Antibody mutations at the surface of a HicB-like antitoxin

The target is a protein containing a HicB-like antitoxin domain, and the sequence used here may cover only one domain. The binding site spans a helix, an area of strands and nearby loops, with charged residues among mostly nonpolar ones.

Target sequence: MKFKVILEPQPEGGYVAYVPALPGCMSQGETKEEALKNIKEAIELYLEVLEERRMGKTLKKFVKHSDKTQIVEVSL

Starting antibody Fv: VH: QVQLVQSGAEVKKPGASVKVSCKAFGYTFTESLIHWVRQAPGQGLEWVGWINAQNGMTRYAQKFQGRVTMTRDTSISTAYMELSRLRSDDTAVYYCARQQLYGPPAMDSWGQGTMVTVSS VL: DIQMTQSPSSVSASVGDRVTIACQASQYVDDFLNWYQQRPGKAPQLLIYKASSLQSGVPSRFSGSGSGTDFTLTINSLQPEDFATYYCQQAFGLPYTFGGGTKLEIK

Modelled complex:
């Protein structure tokens, strides 16, 4: 999956990166390379939260549709 | 059911500061960005900046950098915008607006606006 | 900064008409383009996000299209409550910027 990242130099030095498709997904670094590394990590965390929210909605939907079906969560 | 309620109108003299509050209801405040957008009388909309309610990170439009400070208090679900060294062309209605974290990239709920008048 | 140019700046139309409002970005903004409606004396309200997605509770007579730099808001079968000013706004680059607005007047 590819995301467009906006990389902006800062007046005080360094860079800020943010992802227009992922509201609030931002990072910074002293160099372009550091900011890009940090935004990749921020994207990965953001997507984990998005997946967790999708899983929660899916479980609620299944519980609503069947009294005979059991939905269990497995911890790894 | 989502609602943003702003503090009342303010009249200020040039050189003063103003602090506008924005209290959130009906959703989890920390799962949002709070934007501030202003509108001078008879004019269009101008983005001032945002604060991430979750972690307090801010971004300001360059023309306000150094004069604006955005903060939030998560215990009362409230965001603040303080604008200093006011001048007559800061006269505007100031809106707060919500953008959901983990949601669409848009301002989907707006406060009622706070009129700030700067006059000598 | 990414400048957003709206046209026309104002339009008069009759109930039942189809109205089209254009918005052009000075730089590429992908589909991160939102439309807001502002009735006189009221706060703006979101109509369309990501160029073409209709916000919940917005009548289906509103639609949006475009990507890159050129975008369109269309109102089919204009209603009296559609009297308002319409703003486009890009959400691609910071600072976020708005078009100058299009004032829709109902004859």
């Amino acid at each position: 999956m590819k995301f467009k990242v906006i990389l902006e130099p800062q007046p005080e030095g360094g860079y800020v990166a943010y992802v227009p498709a992922l509201p609030g997904c931002m990072s910074q670094g002293e160099t372009k390379e550091e900011a890009l590394k940090n935004i990749k990590e921020a994207i990965e965390l953001y997507l984990e939260v998005l997946e967790e929210r999708r899983m929660g909605k899916t479980l609620k939907k299944f519980v609503k549709h069947s009294d005979k079906t059991q939905i269990v969560e497995v911890s790894l | 059911q989502v609602q943003l309620v702003q503090s009342g109108a303010e009249v200020k003299k040039p050189g003063a500061s103003v602090k506008v509050s924005c209290k959130a209801f009906g959703y989890t405040f920390t799962e949002s960005l709070i934007h501030w957008v202003r509108q001078a009388p008879g004019q269009g909309l101008e983005w001032v900046g945002w604060i991430n309610a979750q972690n307090g990170m801010t971004r300001y439009a360059q023309k306000f950098q150094g004069r604006v400070t955005m903060t939030r208090d998560t215990s009362i679900s409230t965001a603040y915008m303080e604008l200093s060294r006011l001048r007559s062309d800061d006269t505007a209605v100031y809106y707060c607006a919500r953008q959901q974290l983990y949601g669409p990239p848009a301002m989907d709920s707006w406060g009622q606006g706070t009129m700030v008048t700067v006059s000598s | 900064d990414i400048q957003m140019t709206q046209s026309p700046s104002s339009v008069s139309a009759s109930v039942g008409d189809r109205v089209t409002i254009a918005c052009q970005a000075s730089q590429y903004v992908d589909d991160f383009l939102n439309w807001y409606q502002q009735r006189p004396g009221k706060a703006p309200q979101l109509l369309i996000y990501k160029a073409s997605s209709l916000q919940s509770g917005v009548p289906s007579r509103f639609s949006g299209s475009g990507s890159g730099t050129d975008f369109t808001l269309t109102i089919n079968s204009l209603q009296p409550e559609d009297f308002a000013t319409y703003y486009c706004q890009q959400a691609f680059g910071l600072p976020y910027t708005f078009g100058g607005g299009t004032k829709l007047e109902i004859k």

Numbering is sequential along each chain. Antibody residues are marked heavy-chain or light-chain, and CDR-H1 to H3 and CDR-L1 to L3 are their binding loops. The heavy chain meets target P23, G24 and M26, along with helix residues Y46, V49, L50 and R53. The light chain meets target K4, I6, Y18, P20 and A21.

All structures and binding changes are computed predictions, and none has been checked by experiment. Each trial makes one mutation in the parent, the best design so far.

1. Problem: Does light-chain G93->L help binding, hurt it or make no difference? Solution: It is predicted to help. Glycine at this CDR-L3 position only grazes target Y18, whereas leucine rests against target I6. The gain probably comes from covering nonpolar surface that glycine cannot reach. This variant becomes the parent.

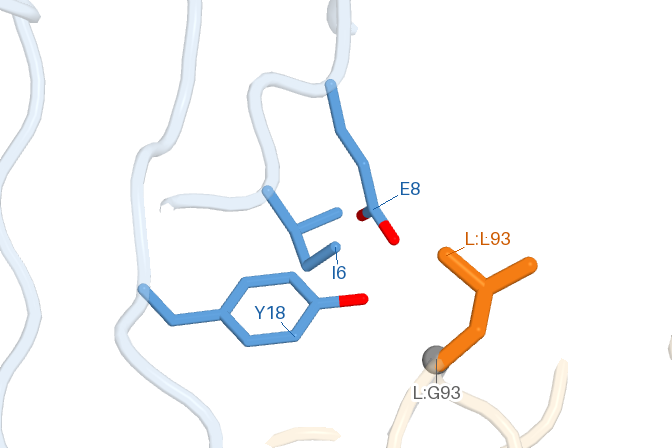
Light-chain G93->L, with the old residue in gray, the new one in orange and target I6, E8 and Y18 in blue. Dashes in these pictures mark polar contacts in a single prediction; the text follows the consensus of the predictions, so the two can differ.

2. Problem: Is the heavy-chain Y102->L version a better binder than the parent? Solution: No, it is predicted to be poorer. This CDR-H3 tyrosine lies against target Y46, V49, L50 and R53 and makes a backbone hydrogen bond to Y46. The leucine variant cannot be placed reliably, so its contacts are unknown, but nonpolar character alone seems insufficient. The parent stays.

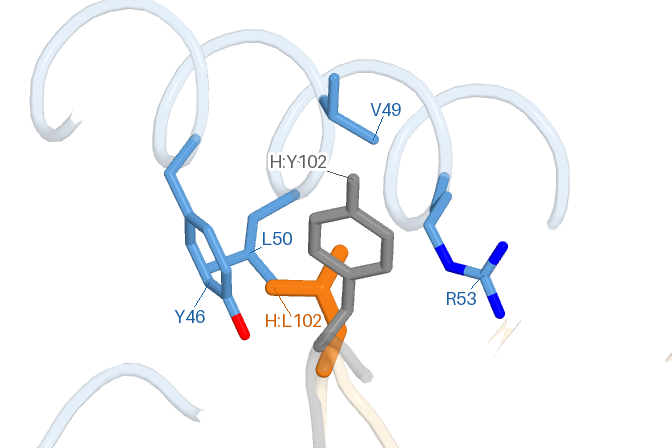
Heavy-chain Y102->L, laid onto the parent's pose, with target Y46, V49, L50 and R53.

3. Problem: Is light-chain D30->P predicted to strengthen or weaken binding? Solution: It is predicted to weaken it greatly. The CDR-L1 aspartate forms a salt bridge with target K4, and the proline variant gives no trustworthy model of the complex. Proline removes the charge and restricts the backbone, and either effect could be responsible. Aspartate is kept.

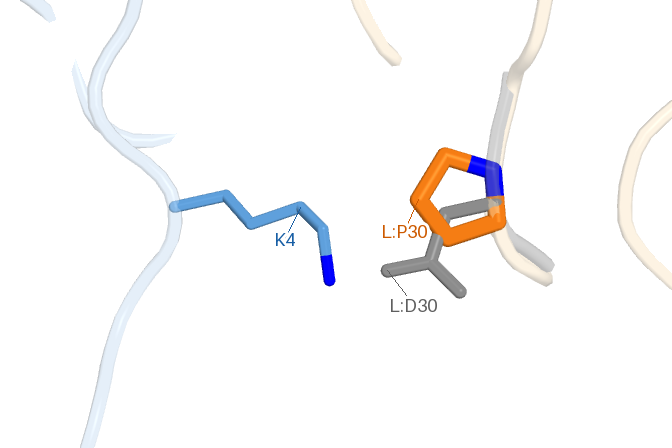
Light-chain D30->P, laid onto the parent's pose, with target K4.

4. Problem: Weaker or stronger: the binder with heavy-chain Y102->D? Solution: Weaker, by prediction. Tyrosine covers target Y46, V49, L50 and R53, while the aspartate variant's placement is uncertain. A short, charged side chain is probably ill suited to this largely nonpolar helix face, even with positive target R53 nearby. The mutation is dropped.

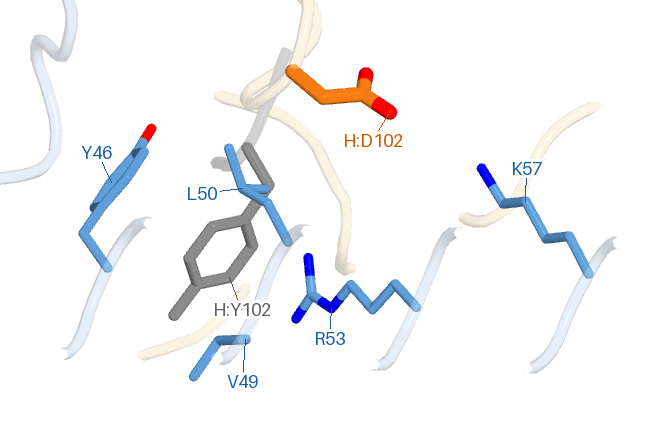
Heavy-chain Y102->D with target Y46, V49, L50, R53 and K57.

5. Problem: How does heavy-chain L101->I rate: helpful, harmful or neutral? Solution: Neutral, in the prediction. The CDR-H3 leucine only brushes target P23, G24 and Y46. Isoleucine settles against Y46 and makes a backbone hydrogen bond to it, yet these added contacts bring no clear benefit. The parent is unchanged.

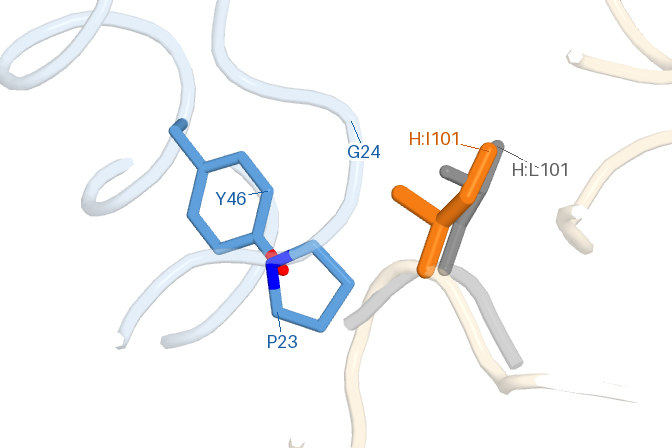
Heavy-chain L101->I with target P23, G24 and Y46.

6. Problem: Does the heavy-chain Y102->H version bind better than the parent? Solution: No, it is expected to bind less well. Histidine still meets target Y46, V49 and L50, but loses tyrosine's contact with R53 and the backbone hydrogen bond to Y46. Its smaller, more polar ring may cover the helix less effectively. Tyrosine stays.

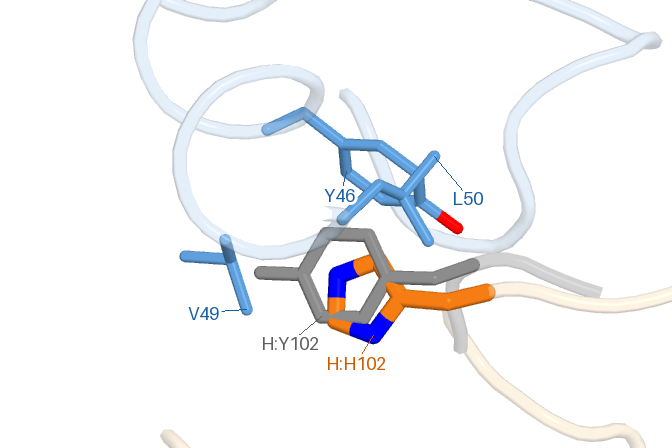
Heavy-chain Y102->H, with the parent laid onto the new pose, beside target Y46, V49 and L50.

7. Problem: Is heavy-chain Y102->F expected to strengthen or weaken binding? Solution: Neither; predicted binding stays about the same. Phenylalanine preserves the contacts with target Y46, V49, L50 and R53, including the backbone hydrogen bond, although heavy-chain L33 loses contact with target P23. This suggests that tyrosine's ring matters more than its hydroxyl. The parent is retained.

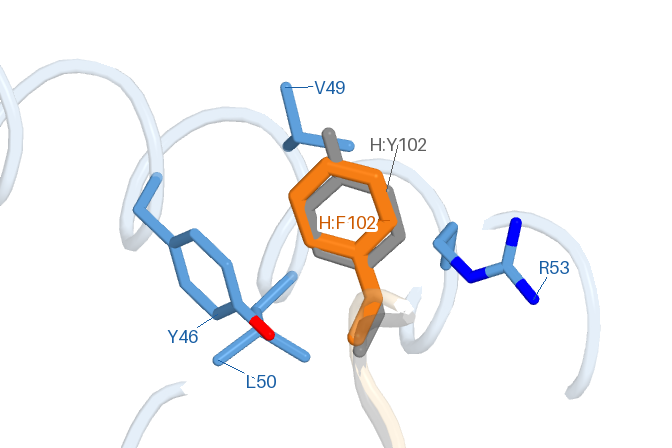
Heavy-chain Y102->F with target Y46, V49, L50 and R53.

8. Problem: Weaker or stronger: the binder with heavy-chain L101->Y? Solution: Neither, as modelled. Leucine skims target P23, G24 and Y46, while tyrosine sits against G24. Elsewhere, heavy-chain L33 loses its contact with target P23, and heavy-chain R59 its contact with target M26. The gain and losses may cancel, and leucine stays.

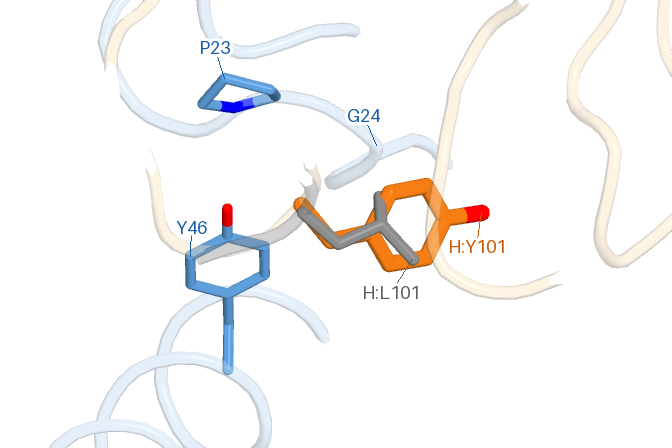
Heavy-chain L101->Y with target P23, G24 and Y46.

9. Problem: Does light-chain F92->W help, hurt or leave binding as it is? Solution: It is predicted to hurt. Both rings at this CDR-L3 position contact target K4, I6 and P20, so the contacts do not explain the loss. The bulkier tryptophan may fit the same space less comfortably. Phenylalanine is kept.

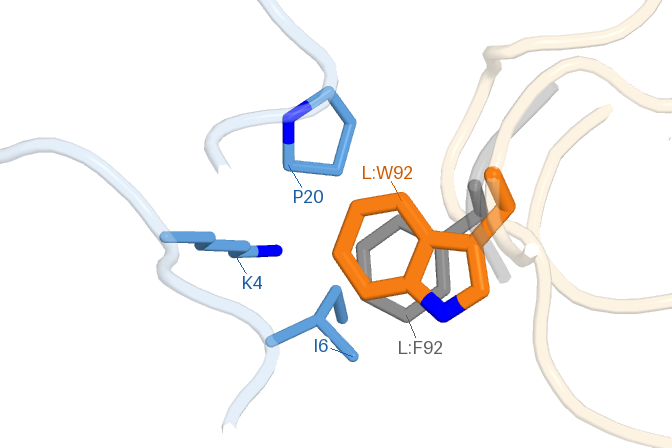
Light-chain F92->W with target K4, I6 and P20.

10. Problem: Is the light-chain L94->V version a better binder than the parent? Solution: No, they are predicted to be on par. Either CDR-L3 residue leans on target Y18 and makes a backbone hydrogen bond to it. The shorter nonpolar side chain apparently does the same job, and the parent stands.

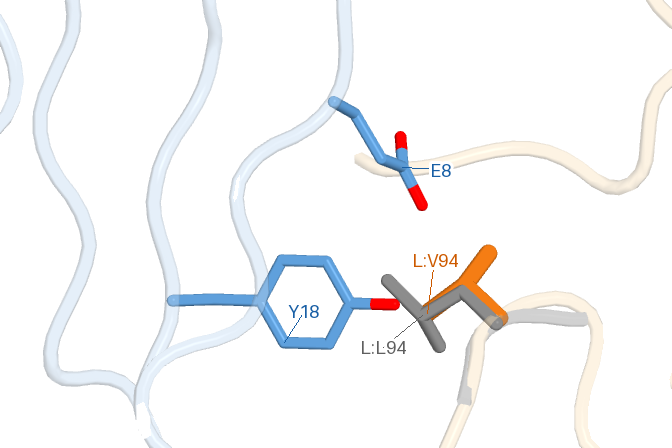
Light-chain L94->V with target E8 and Y18.

11. Problem: Is light-chain L94->Y predicted to strengthen or weaken binding? Solution: It is predicted to strengthen it. Tyrosine keeps leucine's packing and backbone hydrogen bond with target Y18, while heavy-chain R59 no longer rests on target M26. These contacts alone do not explain the gain, though a broad aromatic ring may suit the ring of Y18 better than leucine or valine does. This variant becomes the parent.

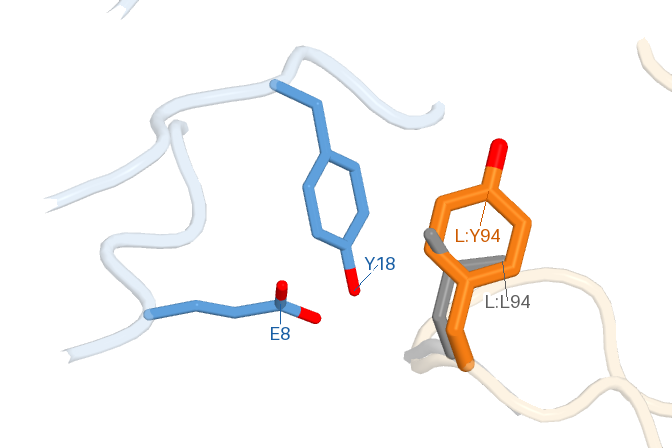
Light-chain L94->Y with target E8 and Y18.

12. Problem: Weaker or stronger: the binder with light-chain F92->R? Solution: Much weaker, by prediction. In the parent, phenylalanine nestles among target K4, I6 and P20, with a backbone hydrogen bond to Y18. No dependable bound arrangement emerges for the arginine variant. Its positive charge is probably unwelcome on nonpolar surface beside a lysine. The parent stays.

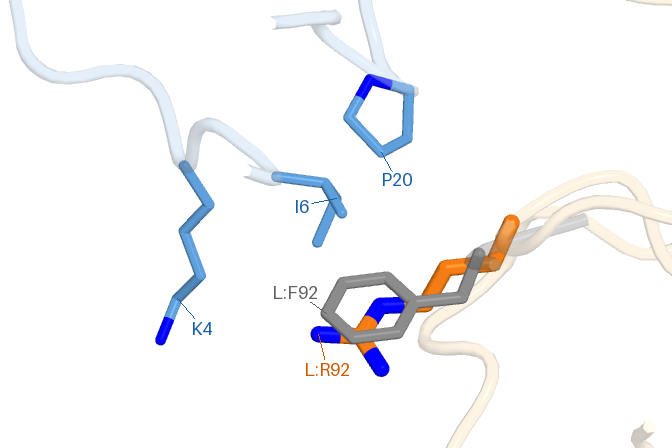
Light-chain F92->R with target K4, I6 and P20.

13. Problem: How does light-chain L93->R rate: helpful, harmful or neutral? Solution: Its computed effect is neutral. Arginine contacts target I6 just as leucine does. The hydrocarbon part of its side chain may supply the packing while the charged tip stays in water. Leucine is carried forward.

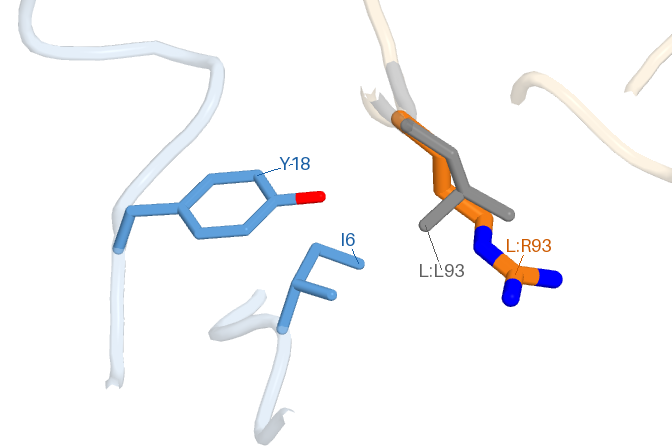
Light-chain L93->R with target I6 and Y18.

14. Problem: Does the light-chain Y94->R version bind better than the parent? Solution: No, it is predicted to be a far poorer binder. Tyrosine provides packing and a backbone hydrogen bond at target Y18, and it is unclear how the arginine variant would sit. Since leucine and valine are also accommodated here, the position seems to prefer an uncharged packing surface. Tyrosine remains.

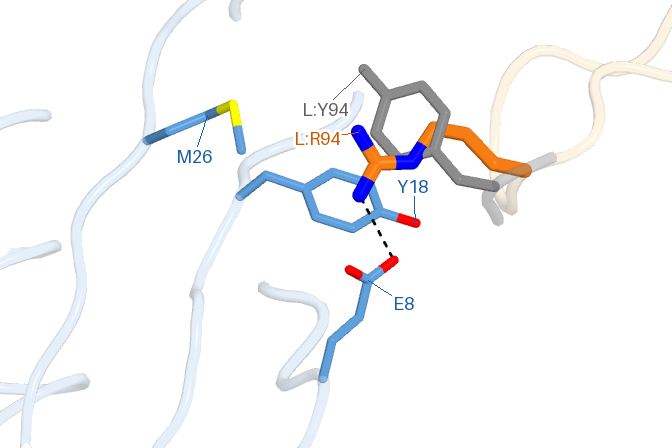
Light-chain Y94->R with target E8, Y18 and M26.

15. Problem: Is heavy-chain Y102->N expected to strengthen or weaken binding? Solution: It is expected to weaken it. Tyrosine's broad contact with the helix shrinks to a glancing touch on target L50. Elsewhere, heavy-chain E31 gains a salt bridge with target K57, heavy-chain W50 meets target G24, and heavy-chain Q54 hydrogen bonds to target R53. These additions apparently cannot make up for the ring, and the mutation is dropped.

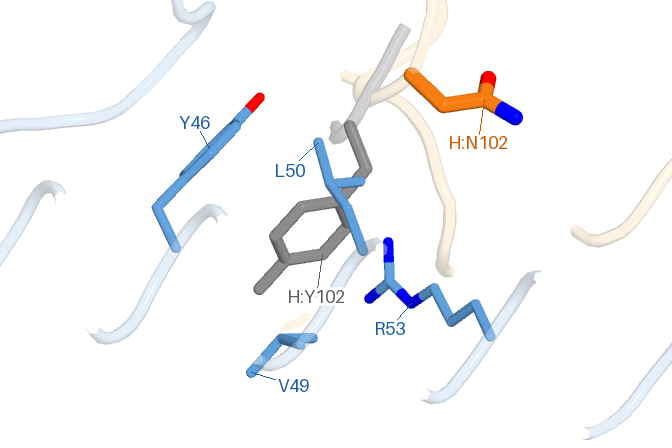
Heavy-chain Y102->N with target Y46, V49, L50 and R53.

16. Problem: Weaker or stronger: the binder with heavy-chain R59->E? Solution: Far weaker, as modelled. In the current parent, this CDR-H2 arginine forms a salt bridge with target E8. Glutamate loses the bridge and scarcely reaches target M26. Reversing the charge probably replaces attraction to E8 with repulsion. Arginine is kept.

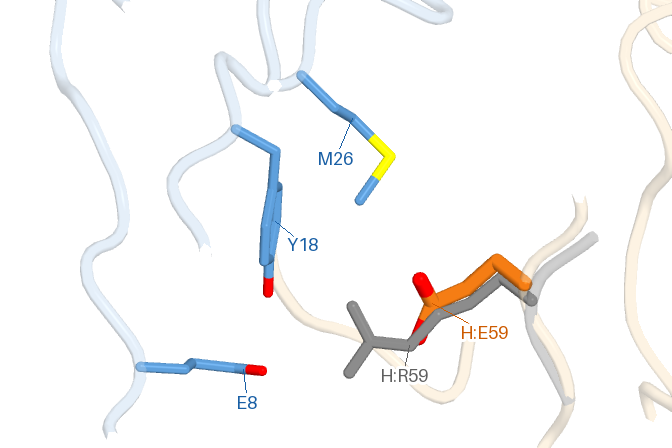
Heavy-chain R59->E with target E8, Y18 and M26.

17. Problem: Does heavy-chain Q99->I help binding, hurt it or make no difference? Solution: It is predicted to help greatly. Both residues at this CDR-H3 position lie against target P23, so no new partner accounts for the gain. Isoleucine plausibly matches proline's nonpolar ring better and avoids the cost of shielding a polar amide from water. The mutation is kept.

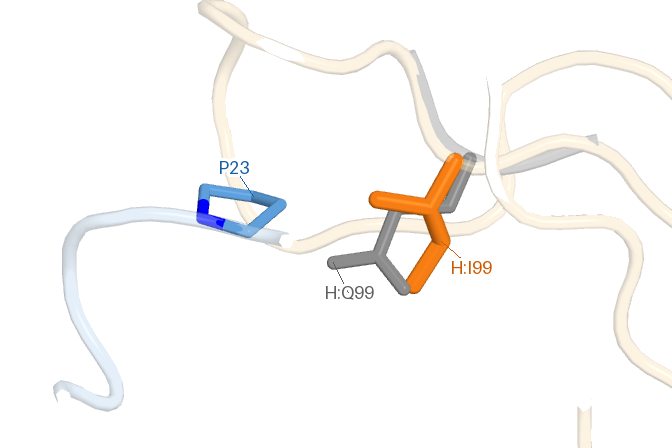
Heavy-chain Q99->I with target P23.

The best design in the series combines light-chain G93->L, light-chain L94->Y and heavy-chain Q99->I. It is predicted to bind far better than the starting antibody, and its interface is modelled with confidence.

Final sequence: VH: QVQLVQSGAEVKKPGASVKVSCKAFGYTFTESLIHWVRQAPGQGLEWVGWINAQNGMTRYAQKFQGRVTMTRDTSISTAYMELSRLRSDDTAVYYCARIQLYGPPAMDSWGQGTMVTVSS VL: DIQMTQSPSSVSASVGDRVTIACQASQYVDDFLNWYQQRPGKAPQLLIYKASSLQSGVPSRFSGSGSGTDFTLTINSLQPEDFATYYCQQAFLYPYTFGGGTKLEIK

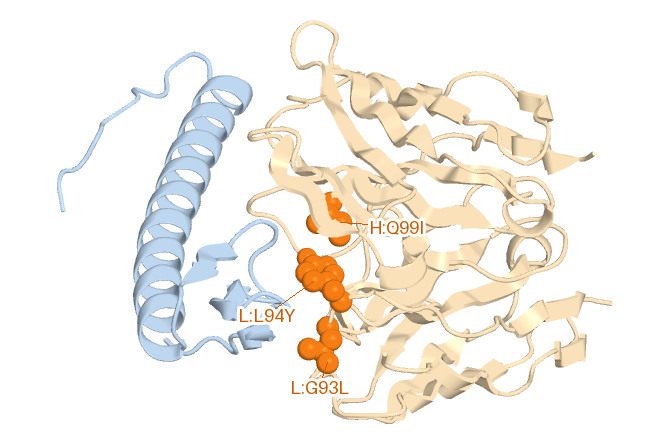
The whole final complex, with the target in pale blue, the antibody in pale orange and the side chains that differ from the start as orange spheres.

Against this target, the predictions favor well-fitted nonpolar and aromatic side chains supported by complementary charges. Heavy-chain 102 does best with tyrosine or phenylalanine across the target helix, and heavy-chain 99 with isoleucine on target P23. Light-chain 92 prefers phenylalanine among target K4, I6 and P20, and light-chain 94 prefers tyrosine against target Y18. Light-chain 93 benefits from a side chain that reaches target I6, whether leucine or arginine, while heavy-chain 101 accepts leucine, isoleucine or tyrosine about equally.

The predictions also favor keeping positive heavy-chain R59 opposite target E8 and negative light-chain D30 opposite target K4. Other modelled contacts go untested by mutation, including heavy-chain E31 with target R53, heavy-chain L33 with target P23 and G24, heavy-chain W50 with target M26, and light-chain F32 with target P20 and A21. The changes to avoid, on these predictions, are loss of the six-membered ring at heavy-chain 102, charge reversal at heavy-chain 59, proline at light-chain 30, tryptophan at light-chain 92, and arginine at light-chain 92 or 94.